# A helical minibinder for the histidine patch of ribonuclease VapC

This site on ribonuclease VapC from Actinomycetes asks a binder to handle two kinds of chemistry at once. Histidines on a helix offer flat rings to pack against, but their nitrogens also need hydrogen-bond partners or water. The neighbouring loops mix nonpolar side chains with threonines, an arginine and exposed backbone, so covering the nonpolar surface risks burying polar groups without a partner.

Target sequence: MLIVDTGPLVALLNQNDPDHESCADLLESHDGELLITPYVLTETCYLLAKYVSPDAEINLVEAISAGDLVQTTTEQDDLARMVELMKQYRGFPLGIADASVIALAERFKVSSVATLDHHHFHAITPRHTTALTLLP

Starting binder sequence: SELEALREQLMALVIEFDELLKEISAAGKNASPEQKERLRELRAQRDEISEEMNEVVDEEEAQQ

In silico complex, binder last:
Amino acid sequence: MLIVDTGPLVALLNQNDPDHESCADLLESHDGELLITPYVLTETCYLLAKYVSPDAEINLVEAISAGDLVQTTTEQDDLARMVELMKQYRGFPLGIADASVIALAERFKVSSVATLDHHHFHAITPRHTTALTLLP
Amino acid sequence: SELEALREQLMALVIEFDELLKEISAAGKNASPEQKERLRELRAQRDEISEEMNEVVDEEEAQQ
């Protein structure tokens, strides 16, 4: 399982993105489920509609509907954990989408996260592993 | 600003943490006790800076 952050999804759906090729290779070659949170979905849709095209946003939602990306549910315990993380990292600050990725990783015991912001994620101490494995 | 200076310090530690983590991963069983101890030190320093950043945020809000 691979949890996918906003950056790689935007890069995947924008052929002009400097990171398009690396993110497409990663996400299209992955042997397993690609998981996203509702907060990553909403943020990605906003960015695609604003900076790429309304068709790019539709293509993302179609991929989820087809099962190519799996939107996970957010449990009440995830929200409680996200609050703890956002409070612990107020100085960054840690946004809700990033907090949701970490909470999901902890609940599912997943260590692999696709993100373009490696230093941001390595600044955070997850509970389930020494460090997240950040891709690409 | 004080918060901006702390973010720069944090970034420097995270960069060193990333580099060391890659070295430890590549070495596998051959990773040295010194490397593992340094990784623990970097985690602790990172956490201390994060706490200090929160204190600065609290002070700035109290002055509003």

All structures and binding effects described here are computed estimates, and confirming them would take experiments.

The 64-residue binder meets the site with two helices. Helix 1 lays M11, V14, I15 and D18 against the patch formed by target H119, H122 and A123, while its F17 and L21 reach target A131. Helix 2 runs from target T125 to the loop carrying target R90. Each variant is built on the incumbent, the best design at that point, and compared with it. Mutations are always in the binder.

## The target loops and their surroundings

Carrying D58L, the binder is predicted to roughly match the starting design in binding the target. D58, late in helix 2, forms a salt bridge with target R90, whereas leucine simply lies against that arginine. Nearby, binder N54 exchanges some backbone hydrogen bonds for a bond to R90, and binder M53 leaves target F92. Nonpolar contact may be a fair substitute for an ion pair that competes with water. The starting design remains the incumbent.

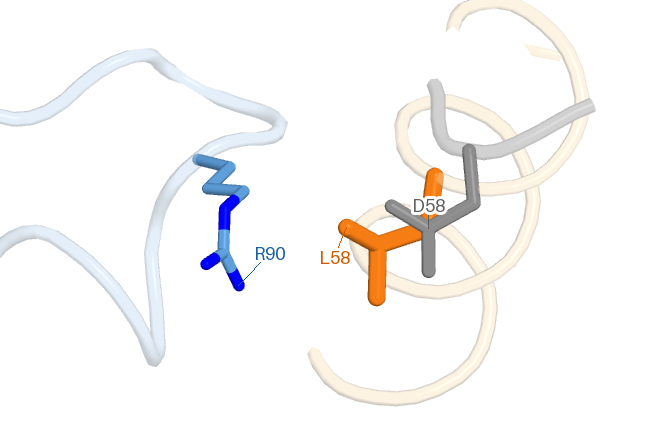
D58L beside target R90, with the old side chain in gray, the new one in orange and the target in blue. Dashes in these pictures mark polar contacts in a single prediction; the description keeps to bonds found in a majority of the models.

Given L3D, V14H and N54W together, predicted binding drops steeply. In the incumbent, L3 only grazes target G91, V14 nestles against target H119, H122 and A123, and N54 hydrogen-bonds to the backbone of target K87, Q88, R90 and G91. The variant cannot be placed reliably, so its contacts are unknown. Bulky rings at 14 and 54 could disrupt both helices' fit, but no single mutation can be blamed.

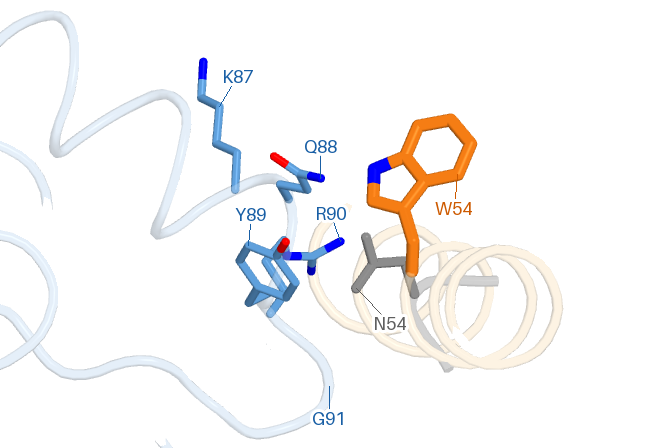
N54W near target K87, Q88, Y89, R90 and G91, with the variant laid onto the earlier design's pose.

Modelling L39V suggests essentially unchanged binding. This helix 2 position only brushes target T130 with either side chain, so shortening it probably gives up little. The incumbent keeps L39.

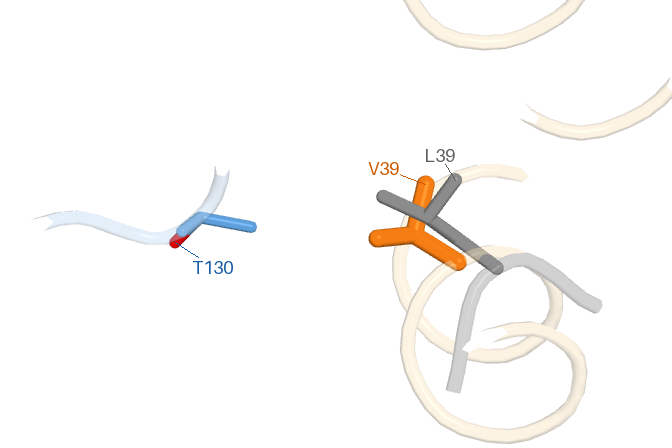
L39V beside target T130.

## Helix 1 and the histidines

The variant carrying I15E is predicted to underperform the incumbent. I15 rests on target H119, and with glutamate there the binder has no dependable modelled position. A carboxylate can pair with histidine in principle, but here the likely cost is lost nonpolar cover and a charge partly withdrawn from water.

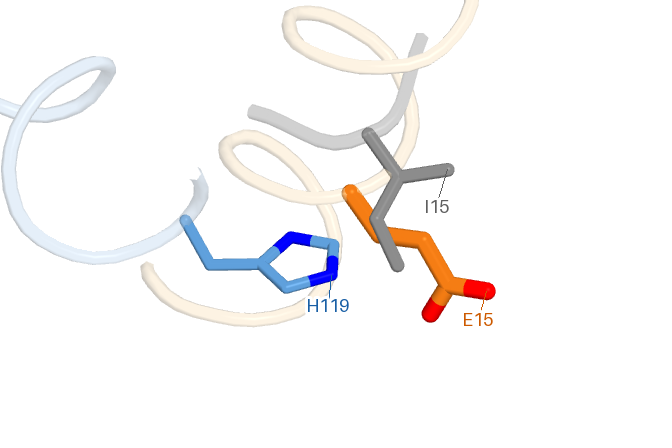
I15E beside target H119.

With M11Q, computed binding stays about level. M11 also leans on target H119, one helical turn from position 15, while glutamine finds no lasting contact. The methionine's contact therefore seems dispensable, though the mutation brings no gain and is not kept.

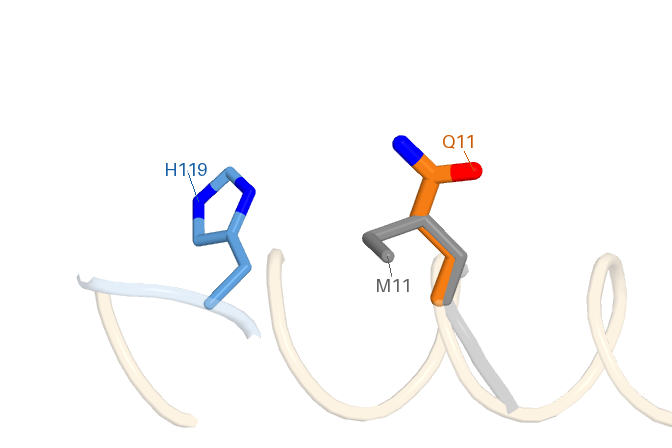
M11Q beside target H119.

The prediction for V14Y is poorer binding. Valine fits against target H119, H122 and A123, whereas the tyrosine variant yields no trustworthy pose. A reasonable inference is that the space between the binder's helix and these residues is too tight for a large ring, which also agrees with the earlier variant containing V14H.

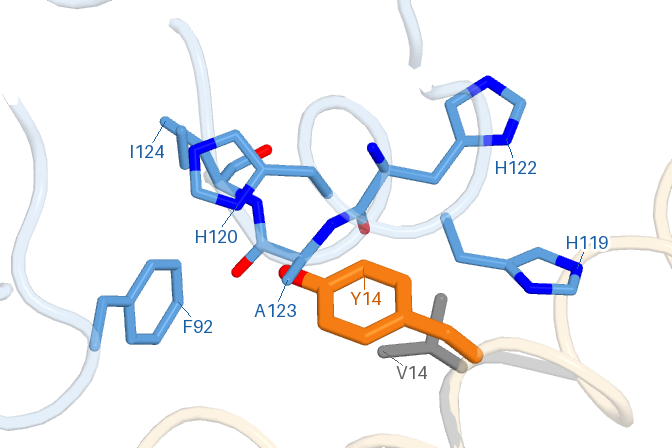
V14Y among target F92, H119, H122 and A123, with the variant laid onto the earlier design's pose.

With L21F, the binder is predicted to outperform the incumbent by a wide margin. Leucine reaches only target A131, while phenylalanine keeps that contact and extends to target H122. Next door, binder K22 gains a hydrogen bond to target H118. The broader aromatic face probably bridges the gap between the target's helix and loop. This variant becomes the incumbent.

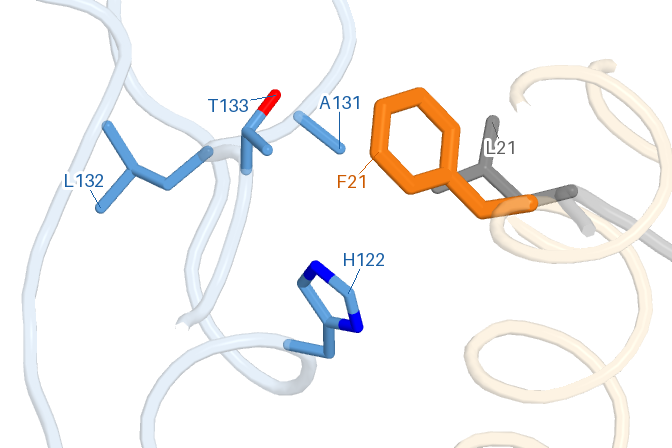
L21F with target H122, A131, L132 and T133.

Given V14A, D18E and K36Y, expected binding falls sharply. Alanine touches the same target residues as V14, though with less surface. D18 lies against target H119 and H122 and hydrogen-bonds to H122; the longer glutamate bonds to target H118 and H119 instead. Position 36 has no stable target contact either way. Binder L10 and L39 pick up contacts, but the F21 contact with H122 and the K22 bond to H118 disappear. Losing what arrived with L21F may explain the fall, although the mutations are not separated.

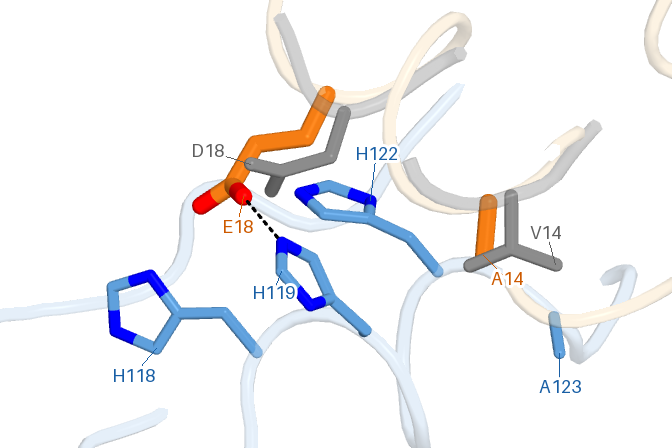
D18E and V14A against target H118, H119, H122 and A123.

## The face of helix 2

The variant combining R43W, N54D and V57L is predicted to fall far short of the incumbent, and it docks differently. R43 skims target T125 and T130, while tryptophan holds no contact. Position 54 gives up hydrogen bonds to the backbone of target K87 and Q88 and ends up just within reach of target H122. Position 57 moves from the fringe of target R90 and G91 onto T130 and A131. Aspartate cannot donate hydrogen bonds as asparagine does, which might release the loop, but the other mutations could equally contribute.

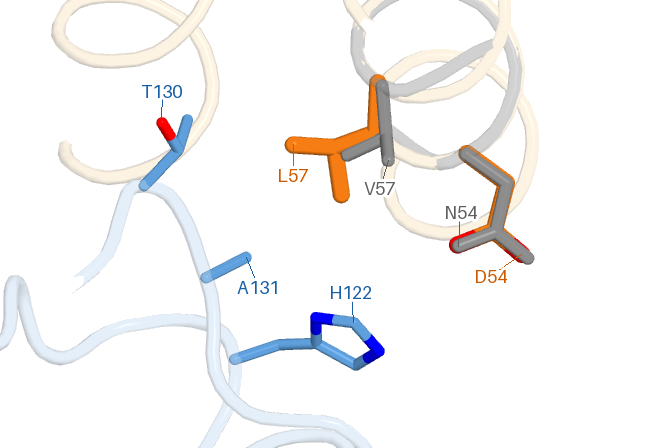
N54D and V57L with target H122, T130 and A131, the old binder laid onto the new pose.

With R46L, modelled binding drops heavily. R46 hydrogen-bonds to target T125 and the backbone of target H122, and lies against H122 and A123. Leucine hardly reaches H122. Helix 1 suffers too, as V14 and F21 lose H122 and K22 loses target H118. A short, branched hydrocarbon seems poorly suited to this polar stretch.

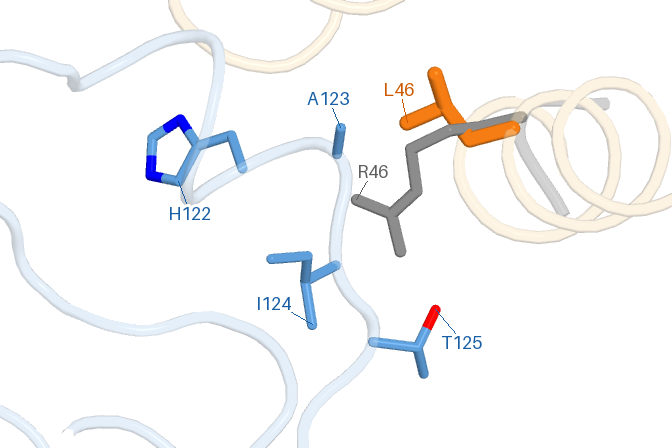
R46L with target H122, A123, I124 and T125.

Modelling R46K suggests better binding. Lysine retains contact with target A123 but makes none of arginine's hydrogen bonds. Meanwhile binder F21 gains target L132 and binder R43 settles on target T125, although binder M53 loses target F92. Set beside the leucine result, this suggests that a flexible, positively charged side chain matters more than those particular bonds, and a slimmer one may let its neighbours seat better. R46K joins L21F in the incumbent.

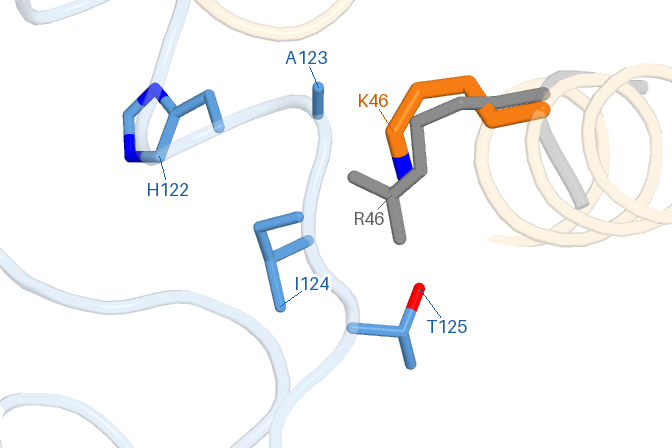
R46K with target H122, A123, I124 and T125.

Carrying I15V, S50I and V57L, the binder is predicted to outperform the incumbent. Position 15 still rests on target H119, and position 57 on target R90. Where S50 touches only target Y89, isoleucine covers Q88 as well. Binder K46 trades its contact with target A123 for a hydrogen bond to the backbone of target H122, and binder N54 loses its bonds to the backbone of target K87 and R90. The added nonpolar surface at 50 is a plausible source of the gain, but no variant tests it alone. All three mutations are carried forward.

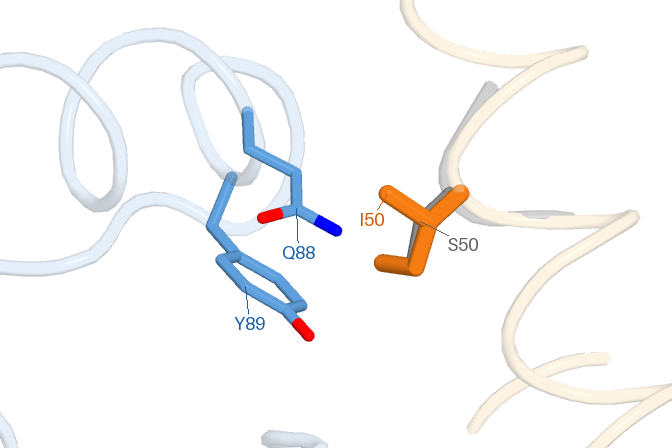
S50I against target Q88 and Y89.

Given K46Y, predicted binding drops. Tyrosine preserves the hydrogen bond to the backbone of target H122 and adds contact with A123. Binder R43 gains a bond to target T125, and binder I50 exchanges target Q88 for F92. These contacts do not explain the loss. As with leucine, however, the positive charge is gone, which supports the idea that charge matters at 46.

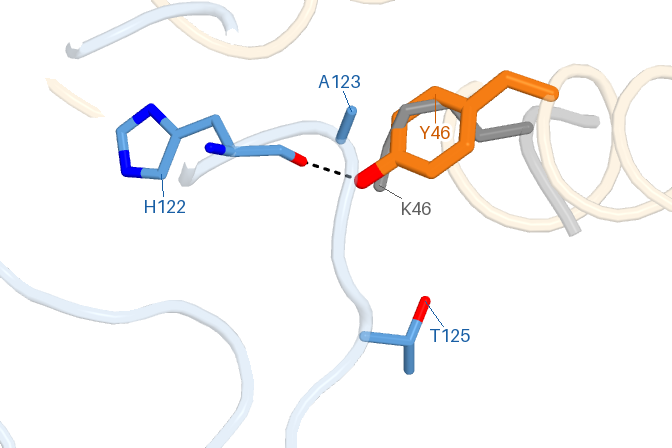
K46Y with target H122, A123 and T125.

## The histidine patch and the interface rim

Modelling V14L, F17Y and R43N together suggests much poorer binding. Leucine at 14 keeps target H119 and A123 but loses H122, and tyrosine at 17 keeps H122 but loses target A131. R43 now lies along target T125 and T130 and bonds to the T130 backbone, whereas the shorter asparagine only grazes T125. Binder K46 gains contacts, and binder I50 loses target Q88. Every mutated position gives something up, so the cost may well be shared.

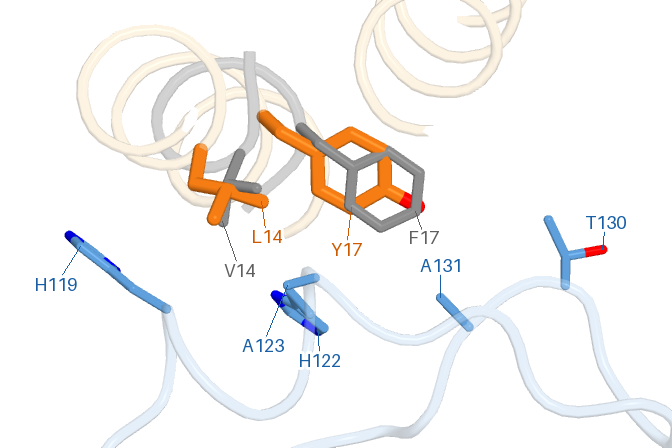
V14L and F17Y with target H119, H122, A123, T130 and A131.

The variant carrying K22Y is expected to bind less well than the incumbent. K22, on helix 1, hydrogen-bonds to target H118. Tyrosine instead leans on target H122 and bonds to the backbone of target L134. The new contacts apparently do not repay the lost bond or charge, perhaps because other binder residues already cover H122.

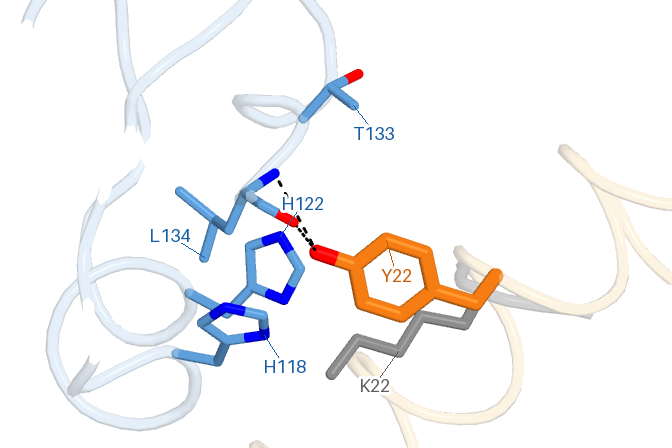
K22Y with target H118, H122, T133 and L134.

With F21N, computed binding declines. The phenyl ring spans target H122, A131 and L132, while asparagine offers only a hydrogen bond to the L132 backbone. Binder K22 also lets go of target H118, and new contacts from binder R43 and I50 do not make up the difference. Together with L21F, this argues for broad nonpolar coverage at position 21.

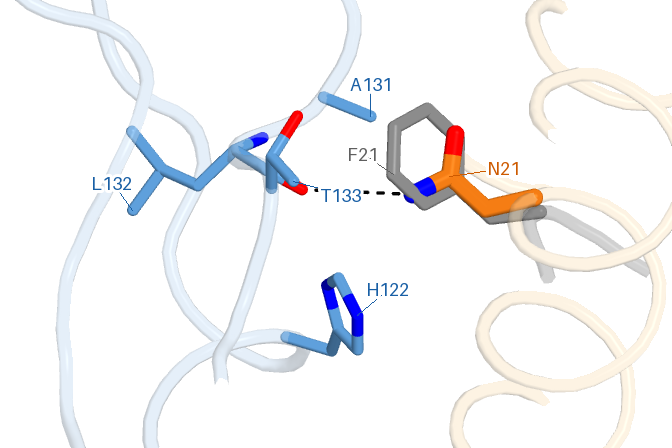
F21N with target H122, A131, L132 and T133.

The prediction for D58T is about the same binding. Threonine replaces the salt bridge to target R90 with a hydrogen bond. Since leucine is also tolerated here, R90 seems to have little preference for a charged partner at 58. The incumbent retains aspartate.

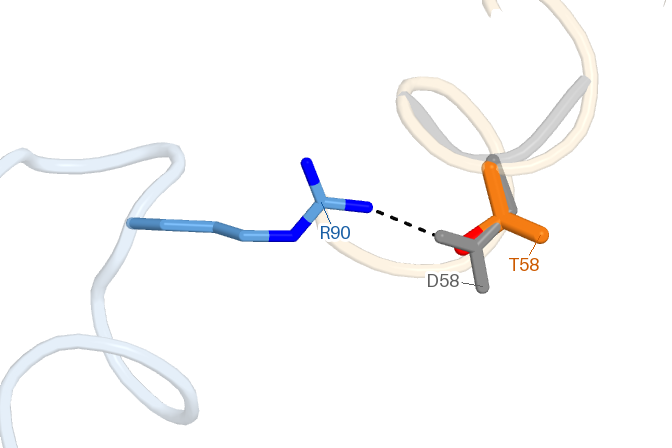
D58T beside target R90.

With F21N, R43Q and D47P, the binder is predicted to trail the incumbent badly. Asparagine at 21 makes no lasting contact in place of the ring's. Glutamine at 43 bonds to target T125 but gives up T130, and proline removes the hydrogen bond from D47 to T125. Binder D18 gains a bond to target H119, while F17 loses target H122 and K22 loses target H118. F21N is unfavorable alone, and a proline within helix 2 may add to the cost by disturbing its backbone.

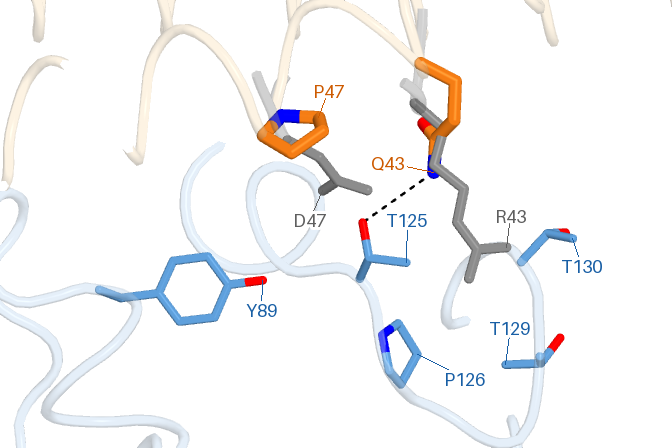
R43Q and D47P with target Y89, T125, P126, T129 and T130.

Given L13V, D18E and K36Y, modelled binding falls. Positions 13 and 36 have no persistent target contact before or after. Glutamate keeps aspartate's hydrogen bond to target H122 and adds bonds to target H119, yet binder V15 loses H119, F21 loses H122 and K22 loses target H118. The F21 and K22 losses also occur in the earlier variant containing D18E, so the longer acid may displace its neighbours. Both variants also carry K36Y, which leaves that reading unproven.

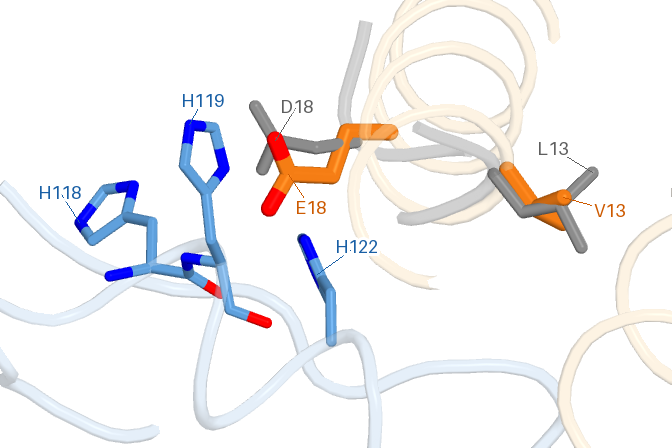
D18E and L13V with target H118, H119 and H122.

## The whole interface

The best design overall carries I15V, L21F, R46K, S50I and V57L. It is predicted to bind far better than the starting design, and its interface is modelled with confidence.

Final binder sequence: SELEALREQLMALVVEFDELFKEISAAGKNASPEQKERLRELRAQKDEIIEEMNEVLDEEEAQQ

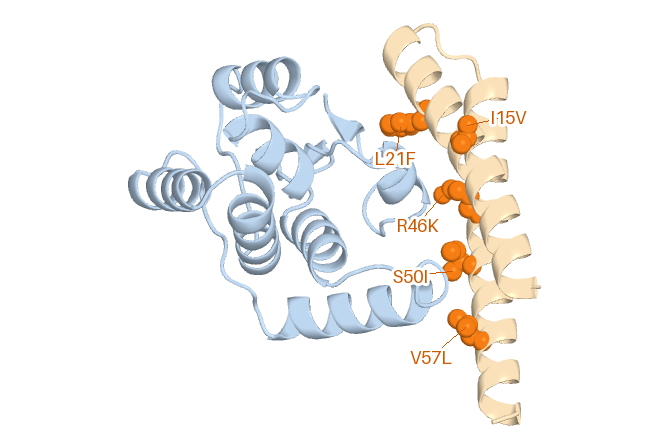
The final complex, with the target in pale blue, the binder in pale orange and the side chains that differ from the start as orange spheres.

On helix 1, the predictions favor close nonpolar cover of target H119, H122 and A131, edged with polar contacts. The clearest preference is for phenylalanine at binder position 21, spanning target H122, A131 and L132. Compact valine suits 14, a branched nonpolar residue suits 15, and lysine at 22 reaches target H118. F17 and D18 also look worth keeping, although that evidence comes only from combined mutations.

On helix 2, the predictions favor a positive side chain at 46, with lysine ahead of arginine. Isoleucine at 50, over target Q88 and Y89, and leucine at 57, on target R90, are favored as a set with V15. R43, D47 and N54 supply hydrogen bonds to the target and are best retained until tested singly. Positions 11, 39 and 58 tolerate the substitutions tried.

The changes to avoid are a large ring at 14, an acid at 15, a small polar residue at 21, tyrosine at 22, leucine or tyrosine at 46 and, probably, proline within helix 2. In these predictions, a new hydrogen bond is a poor trade when it costs the binder its aromatic contact with target H122.